# Substitutions in an antibody against ComFB

The target is the bacterial competence protein ComFB, and the binder is an antibody Fv.

Target sequence: MAQKKYEVAGVPLENIRNRNELRVIKLMPQVLAEHLDYHPSYLDIQDIYALTLNNLSPRYRQQGTIILSEPVRDAEIIRELRNSVNRVELAPTEREEG

Starting design: VH: QVQLVQSGAEVRKPGASVTVSCKTSGYTFTNYSIVWVRQAPGQGLEWMGVIGLLFGKIYFAQKFKGRVTLTRDTSTSTVFMELSSLRSDDTAIYYCARRPFTFDSPGSFHLIDFWGQGTLVTVSS VL: DIVMTQSPLSLPVTPGEAASISCRSSQSLLDSNRNNLLDWYLQKPGQSPQLLIYLASNRYTGVPHRFSGSGSGTEFTLKISRVEAEDVGVYYCMQSLKRLTFGQGTKVEIK

This is the structural model for those sequences.
């Protein structure tokens, strides 16, 4: 029997997502458009995405529930994207000690 | 459809200033930057500057530093280029153009994909 | 500044024949991803420029396959395999590695 990747004891977890994911994806092109001479690689884009999400307060949501915590503002997401772009531009492939 | 519509032709005397507008439509204004390029009569294309539309970050060609001002109005999706201290050799057609950031394999890059119709600025001596 | 030099500056062609335009940069246009940040534009008479080729060799959407780009580093070529009347105009290369710089243009005309 093949085991499903996002499941525990028959309970699916796939739809429990960090709500910041799609917002970061939507806002990243706007931030990158400001950087005339920056030409990120495929890996740089993945690094910017991951670094930005790691520096935002997480917003996981269970389907059908009311979330009482305030959503992360666009301005904060944009600020963290700018920080991540600047960081990755300076150290594109070896910024982490792995 | 993507459109960039520029203001009409202008005539100025040397020493004056001119402002060219570029109204955009058909896309999300802040997702792009706007590049300004000019073309003197019978001459080639010359890059003047670029403005990012989310933060207003600006880059200029060194030749125009101190004379070019780029601004935007997000509420009207319009970009403005002002050129000051005009000289007769500033007579040219001025173009705005859209510069998306594109996510194509194997990497990402900036691209100029749509151009305005051009605005003739004549500086008569 | 990166200087872009095109040759020839004028290129009369017979319809149906091939045309070739060279573009040379004063320094390599390879970025850290090994992409050549060199684009080609066509400006038809009385029109705004239009994008033909990006990253040295990729045709932009809707560009006919008779247009091809090649080259790397400091030397690039745009080829038109069979010139048509609608291909007349001025062709420009442009680098986008550091700021933006256009070549002088190559005027293609039917002779």
């Amino acid at each position: 029997m093949a085991q499903k990747k996002y499941e525990v004891a028959g309970v699916p977890l796939e739809n429990i997502r960090n709500r910041n994911e799609l917002r970061v994806i939507k806002l990243m092109p706007q931030v990158l458009a400001e950087h005339l001479d920056y030409h990120p690689s495929y890996l740089d884009i993945q690094d910017i995405y991951a670094l930005t999400l790691n520096n935002l307060s997480p917003r996981y949501r269970q389907q059908g529930t009311i979330i009482l915590s305030e959503p992360v503002r666009d301005a904060e997401i944009i600020r963290e994207l700018r920080n991540s772009v600047n960081r990755v531009e300076l150290a594109p492939t070896e910024r982490e000690e792995g | 459809q993507v459109q960039l519509v520029q203001s009409g032709a202008e005539v100025r005397k040397p020493g004056a200033s001119v402002t060219v507008s570029c109204k955009t439509s058909g896309y999300t204004f802040t997702n792009y930057s706007i590049v300004w390029v000019r073309q003197a009569p019978g001459q080639g294309l010359e890059w003047m500057g670029v403005i990012g539309l989310l933060f207003g970050k600006i880059y200029f060609a060194q030749k125009f530093k101190g004379r070019v001002t780029l601004t935007r109005d997000t509420s009207t999706s319009t970009v403005f280029m002002e050129l000051s201290s005009l000289r007769s050799d500033d007579t040219a057609i001025y173009y705005c153009a859209r510069r998306p950031f594109t996510f194509d394999s194997p990497g990402s890059f900036h691209l100029i994909d749509f151009w305005g119709q051009g605005t003739l600025v004549t500086v008569s001596s | 500044d990166i200087v872009m030099t095109q040759s020839p500056l004028s290129l009369p062609v017979t319809p149906g024949e091939a045309a070739s335009i060279s573009c040379r940069s004063s320094q390599s246009l390879l970025d850290s991803n090994r992409n050549n940040l060199l684009d080609w534009y066509l400006q038809k008479p009385g029109q705004s420029p239009q994008l033909l080729i990006y990253l040295a060799s990729n045709r932009y959407t809707g560009v006919p396959h008779r247009f091809s780009g090649s080259g790397s580093g400091t030397e690039f070529t745009l080829k038109i395999s069979r010139v048509e009347a609608e291909d007349v105009g001025v062709y420009y290369c442009m680098q986008s590695l550091k700021r933006l710089t256009f070549g002088q243009g190559t005027k293609v005309e039917i002779k």

The site spans a helical stretch (M28 to E34), the following loop (H35 to S41), and helical residues Y42, I45, I78 and R82. Antibody residues are marked VH or VL and numbered sequentially along each chain; unmarked residues are the target's. All structures and binding outcomes here are predictions, with no affinity measurements behind them.

## Trial 1: VH N31S + VH L53F

Problem: How do a smaller polar residue in CDR-H1 and an aromatic in CDR-H2 affect the starting design?

Solution: The pair is predicted to improve binding and becomes the working design. VH S31 keeps asparagine's packing against Q30 but loses its hydrogen bond. VH F53, like leucine, only grazes E34, while VL D31 gains contact with H39. These shifts do not clearly explain the gain.

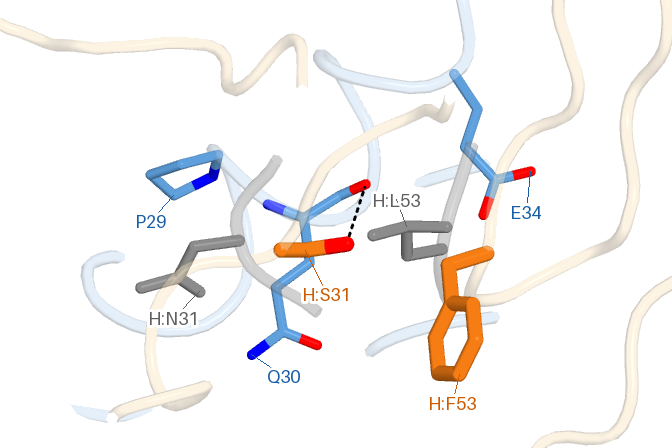
VH N31S + VH L53F near P29, Q30 and E34, with old side chains gray, new ones orange and target residues blue. Here and below, any dashes link polar atoms that lie close in one sampled model; the text counts only contacts that most of the models share.

## Trial 2: VH G52K + VH G56A + VL D31E

Problem: What follows when CDR-H2 glycines gain side chains and a CDR-L1 acid lengthens?

Solution: The calculation strongly disfavors the variant, and no reliable pose emerges. Previously, VH G52 lay beside E34, the VH G56 backbone hydrogen-bonded to it, and VL D31 contacted H39. Replacing glycine may crowd the loop around E34, though no substitution is isolated.

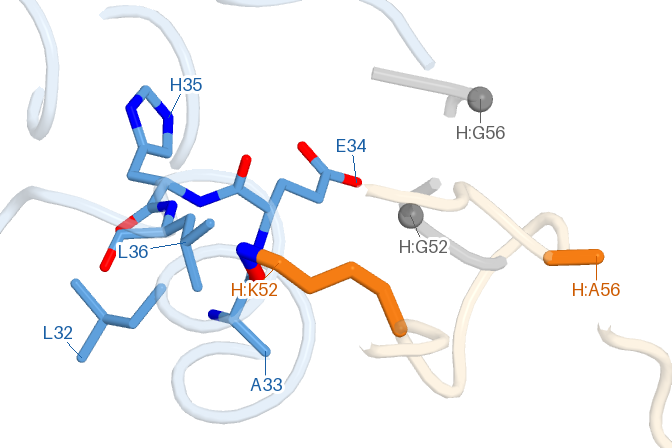
VH G52K + VH G56A beside target residues L32 to L36.

## Trial 3: VH Y59F + VH S108R + VL D31G

Problem: What if CDR-H2 loses a hydroxyl, CDR-H3 gains an arginine and CDR-L1 loses an acid?

Solution: Binding is predicted to be much worse, with no dependable pose. VH Y59 had packed against L36 and bonded to its backbone, VH S108 had skirted P40 and I45, and VL D31 had touched H39. Arginine might not fit, but the cause is unresolved.

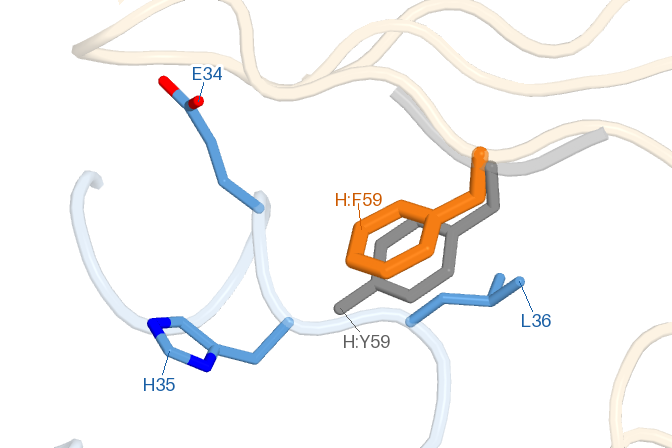
VH Y59F near E34, H35 and L36, with the variant overlaid on the earlier design's pose.

## Trial 4: VH S33A + VH F55I + VH P100R

Problem: How does the design fare with a substitution in each VH CDR?

Solution: It is predicted to bind better and becomes the working design. VH I55 keeps phenylalanine's contacts with V31, E34 and R82 and adds I78, a suitable partner for an aliphatic side chain. VH A33 loses serine's bond to the target's A33 backbone, and VH R100, like proline, hardly meets the target. VH R99 gains packing against L36, but bonds to H35 are lost elsewhere. Credit cannot be divided.

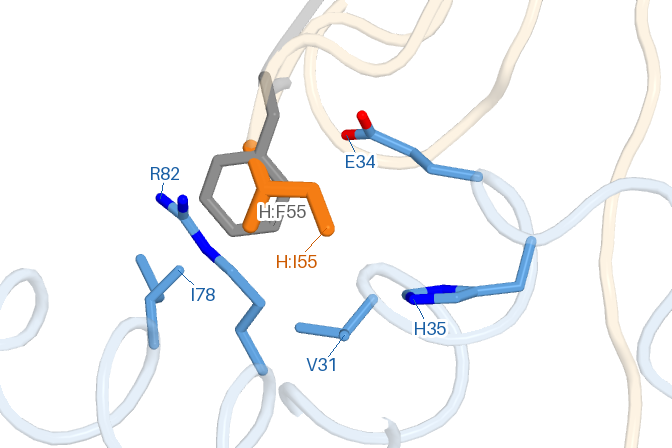
VH F55I among V31, E34, H35, I78 and R82.

## Trial 5: VH I55F + VL L37P

Problem: What happens when phenylalanine returns to CDR-H2 and proline enters CDR-L1?

Solution: Predicted binding is essentially unchanged, so the working design stays. VH F55 loses I78 but holds V31, E34 and R82, and VL P37 contacts H39 as leucine did. Either hydrophobic residue seems acceptable at VH 55.

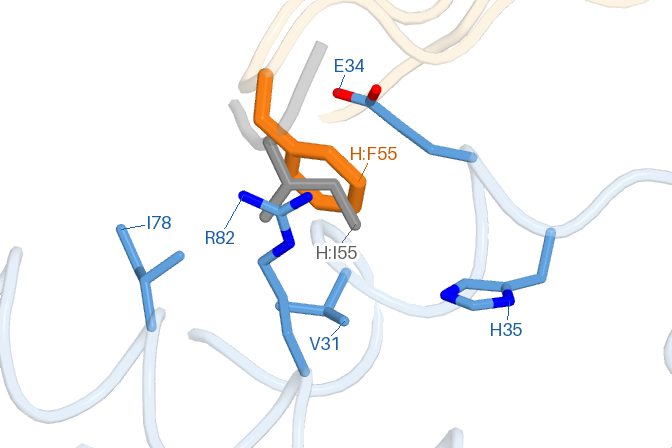
VH I55F beside V31, E34, I78 and R82.

## Trial 6: VH R99I + VL L97N

Problem: What comes of making a CDR-H3 position hydrophobic and a CDR-L3 position polar?

Solution: The calculation has no clear preference, and neither is kept. VH I99 gives up arginine's packing and hydrogen bond at L36, and VL N97 loses a backbone bond to H39. New contacts with E34, P40 and Y42 may compensate.

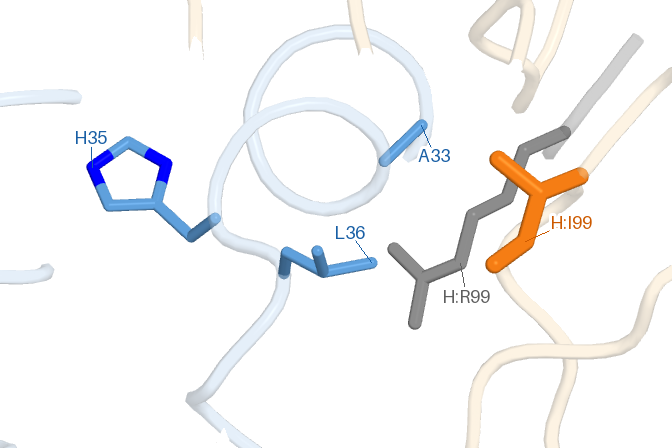
VH R99I near the target's A33, H35 and L36.

## Trial 7: VH I34M + VH H110Y

Problem: How do methionine in CDR-H1 and a larger ring in CDR-H3 fare?

Solution: The calculation favors this pair, which joins the working design. VH H110 packed against the target's A33 and bonded to the Y38 backbone. Tyrosine gives up that packing but bonds to the backbones of both L32 and Y38, while VH R99 gains bonds to the A33 and H35 backbones. VH 34 makes no lasting target contact either way, so tyrosine's reach is the likelier, though unproven, explanation.

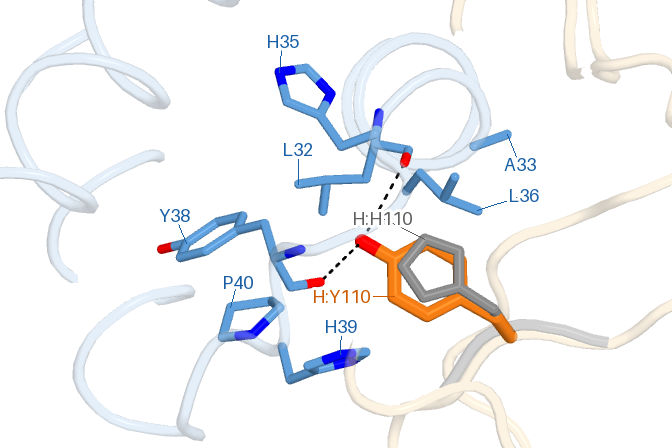
VH H110Y near the target's L32, A33, H35 and Y38.

## Trial 8: VH Y59E + VL S32F

Problem: What if CDR-H2 trades an aromatic for an acid while CDR-L1 gains an aromatic?

Solution: By the model, binding is about as likely, and the working design stands. VH E59 loses tyrosine's packing against H35 and L36 and its bond to the L36 backbone. VL S32 only brushed H39 and S41, whereas phenylalanine reaches R95, possibly offsetting the loss. Losing the VH Y59 hydroxyl therefore seems insufficient to explain trial 3.

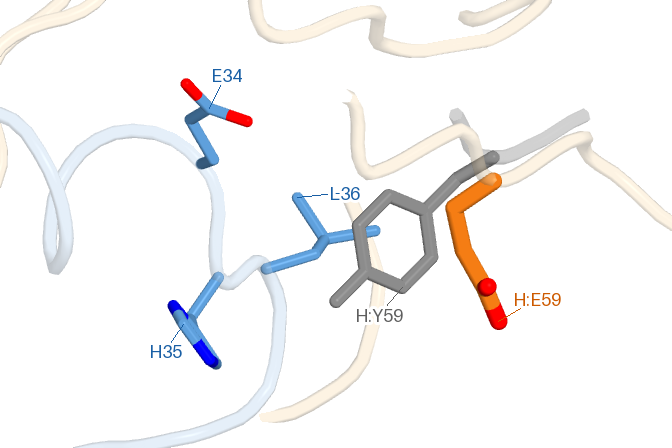
VH Y59E beside E34, H35 and L36.

## Trial 9: VH K57A + VL N33L

Problem: What is the effect of nonpolar replacements in CDR-H2 and CDR-L1?

Solution: They are predicted to impair binding and are dropped. VH A57 keeps its E34 contacts but loses H35, along with a positive charge near the glutamate. VL L33 packs against S41 and Y42 but cannot make asparagine's hydrogen bonds to the P40 and Y42 backbones. Either loss could matter.

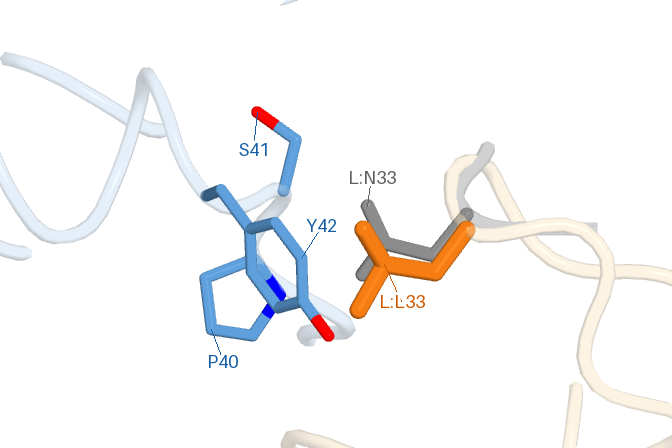
VL N33L against P40, S41 and Y42.

## Trial 10: VH I55F + VH R100P + VH Y110H

Problem: What follows from restoring these starting residues in CDR-H2 and CDR-H3?

Solution: The variant is less likely to bind, by the model, and is set aside. VH F55 adds contact with I78, and VH 100 stays peripheral. VH H110 bonds to the H35 backbone instead of L32, and VH R99 loses its contacts with the target's A33, H35 and L36. This mirrors trial 7 and suggests that tyrosine supports the network, although VH R100P may contribute.

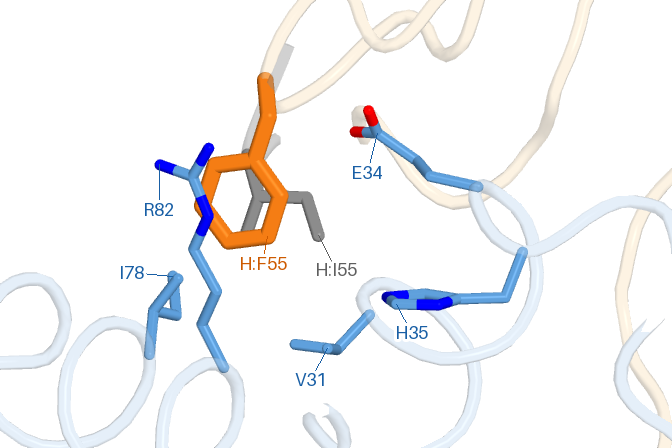
VH I55F near V31, E34, I78 and R82.

## Trial 11: VH V50P + VL S96T + VL L100F

Problem: How does the design respond to proline in CDR-H2 and bulkier residues in CDR-L3?

Solution: Predicted binding is far worse, so none is kept. VH P50 loses valine's contact with L36, though VL F100 keeps leucine's. VL T96 loses the backbone bond to H39, and VH G56 and VH K57 release E34. Proline may distort the strand leading into CDR-H2.

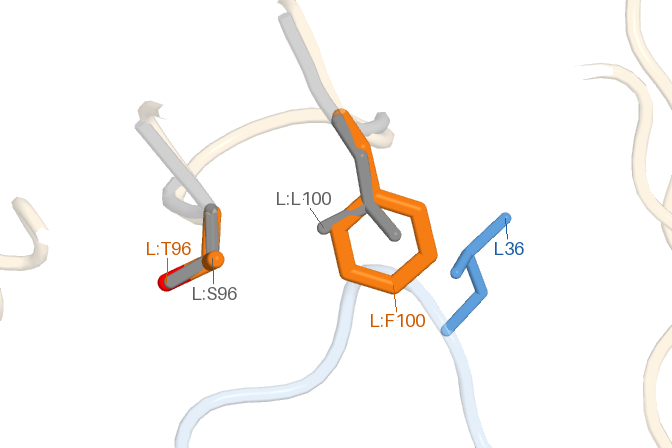
VL S96T + VL L100F near L36.

## Trial 12: VH L54Y + VH F101Q

Problem: What if hydrophobic residues in CDR-H2 and CDR-H3 become more polar?

Solution: The calculation heavily disfavors the pair, which is discarded. VH Y54 retains Q30 and E34 but loses I78. VH F101 covered P29, L32, A33, P40 and I45 on the target, whereas glutamine keeps only P29. Uncovering this nonpolar patch is a plausible main cause.

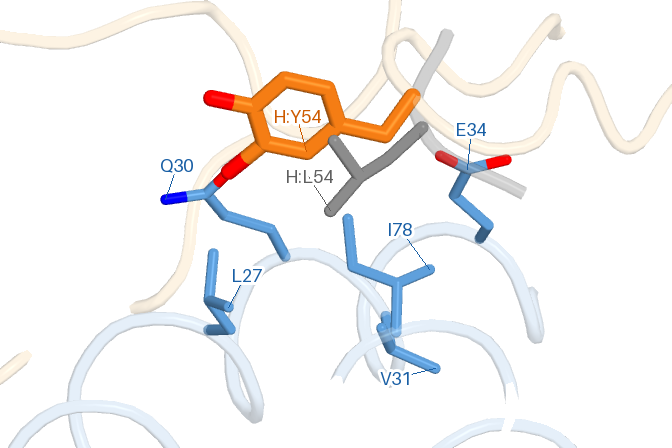
VH L54Y near Q30, V31, E34 and I78.

## Trial 13: VH P106Y + VL S32G

Problem: What do tyrosine in CDR-H3 and glycine in CDR-L1 bring?

Solution: Predicted binding holds roughly level, and the working design remains. VH P106 only grazed Y42, as VL S32 did H39 and S41, and neither replacement makes lasting contact. Both positions appear tolerant, even though VH F103 loses P29 and I45.

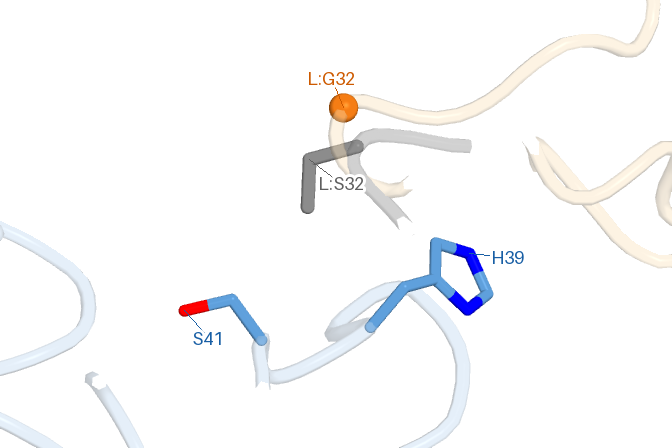
VL S32G near H39 and S41.

## Trial 14: VH G52L + VH G107D

Problem: What happens when glycines in CDR-H2 and CDR-H3 are replaced?

Solution: The variant is much less likely to bind, by the model, and lacks a trustworthy pose. The glycines had lightly touched E34 and Y42, respectively. Together with trial 2, this suggests little room at VH 52, although neither trial changes it alone.

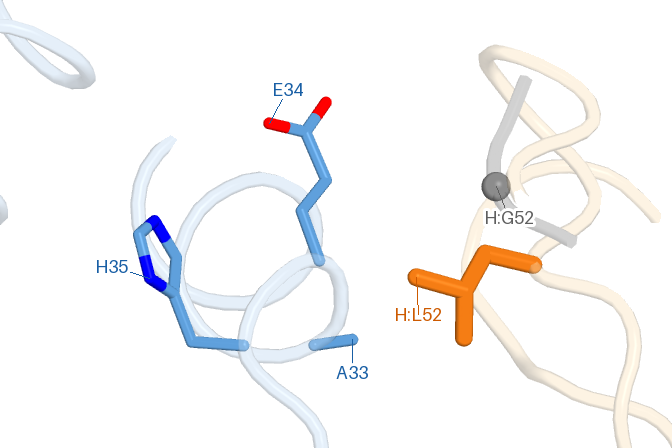
VH G52L beside the target's A33, E34 and H35.

## Trial 15: VH V50W + VL S96L

Problem: How do larger hydrophobic residues fare in CDR-H2 and CDR-L3?

Solution: They are predicted to impair binding severely and are not kept. VH W50 still packs against L36, but framework residue VH W47 no longer does. VL L96 loses the backbone bond to H39. Trial 11 also changes both positions and loses that bond, so either may have a tight fit.

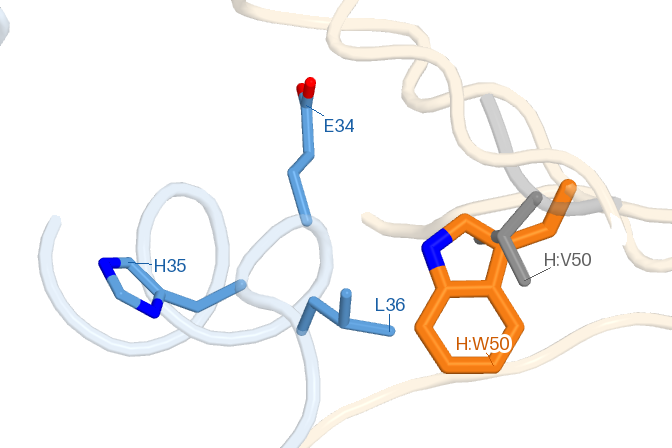
VH V50W near E34, H35 and L36.

## Trial 16: VL R34G + VL L37A

Problem: What results from trimming these CDR-L1 side chains?

Solution: The calculation rates the variant about even, leaving the working design in place. VL 34 has no lasting contact either way. VL A37 largely loses leucine's packing against H39, but VL D31 and VL S32 now engage that histidine, perhaps compensating.

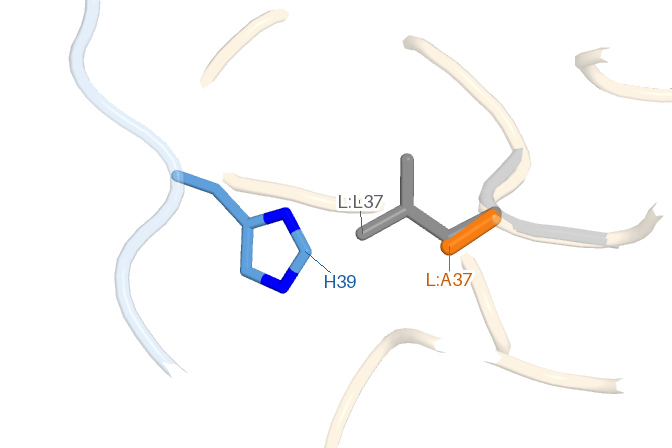
VL L37A beside H39.

## What the predictions favor

The best design comes from trial 7 and carries VH N31S + S33A + I34M + L53F + F55I + P100R + H110Y, with VL unchanged. It is predicted to bind far better than the start, and its modelled interface is moderately confident.

Final design: VH: QVQLVQSGAEVRKPGASVTVSCKTSGYTFTSYAMVWVRQAPGQGLEWMGVIGFLIGKIYFAQKFKGRVTLTRDTSTSTVFMELSSLRSDDTAIYYCARRRFTFDSPGSFYLIDFWGQGTLVTVSS VL: DIVMTQSPLSLPVTPGEAASISCRSSQSLLDSNRNNLLDWYLQKPGQSPQLLIYLASNRYTGVPHRFSGSGSGTEFTLKISRVEAEDVGVYYCMQSLKRLTFGQGTKVEIK

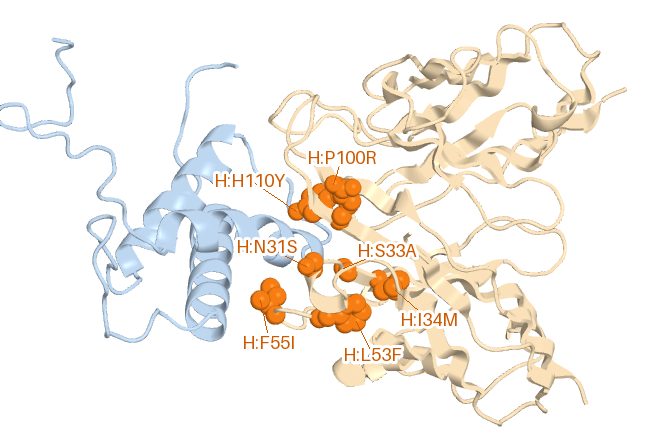
The final complex, with the target pale blue, the binder pale orange and side chains that differ from the start as orange spheres.

Since substitutions come in groups, preferences at single positions are inferences. The predictions favor hydrophobic cover: phenylalanine at VH 101 over the patch around L32, P40 and I45, leucine at VH 54 against I78, and isoleucine or phenylalanine at VH 55 against V31. L36 rests against VH W47, VH V50 and VL L100.

The target's exposed backbone suits polar partners, especially VH Y110, supported by VH R99, and VL N33. The CDR-H2 backbone holds E34 with VH K57 alongside, the backbone of VL S96 holds H39, and VL R99 forms a salt bridge with D37.

VH 106, VL 32 and VL 37 appear tolerant. The calculations argue against large side chains at VH 52, proline or tryptophan at VH 50 combined with added bulk at VL 96, and polar replacements over the target's hydrophobic patches.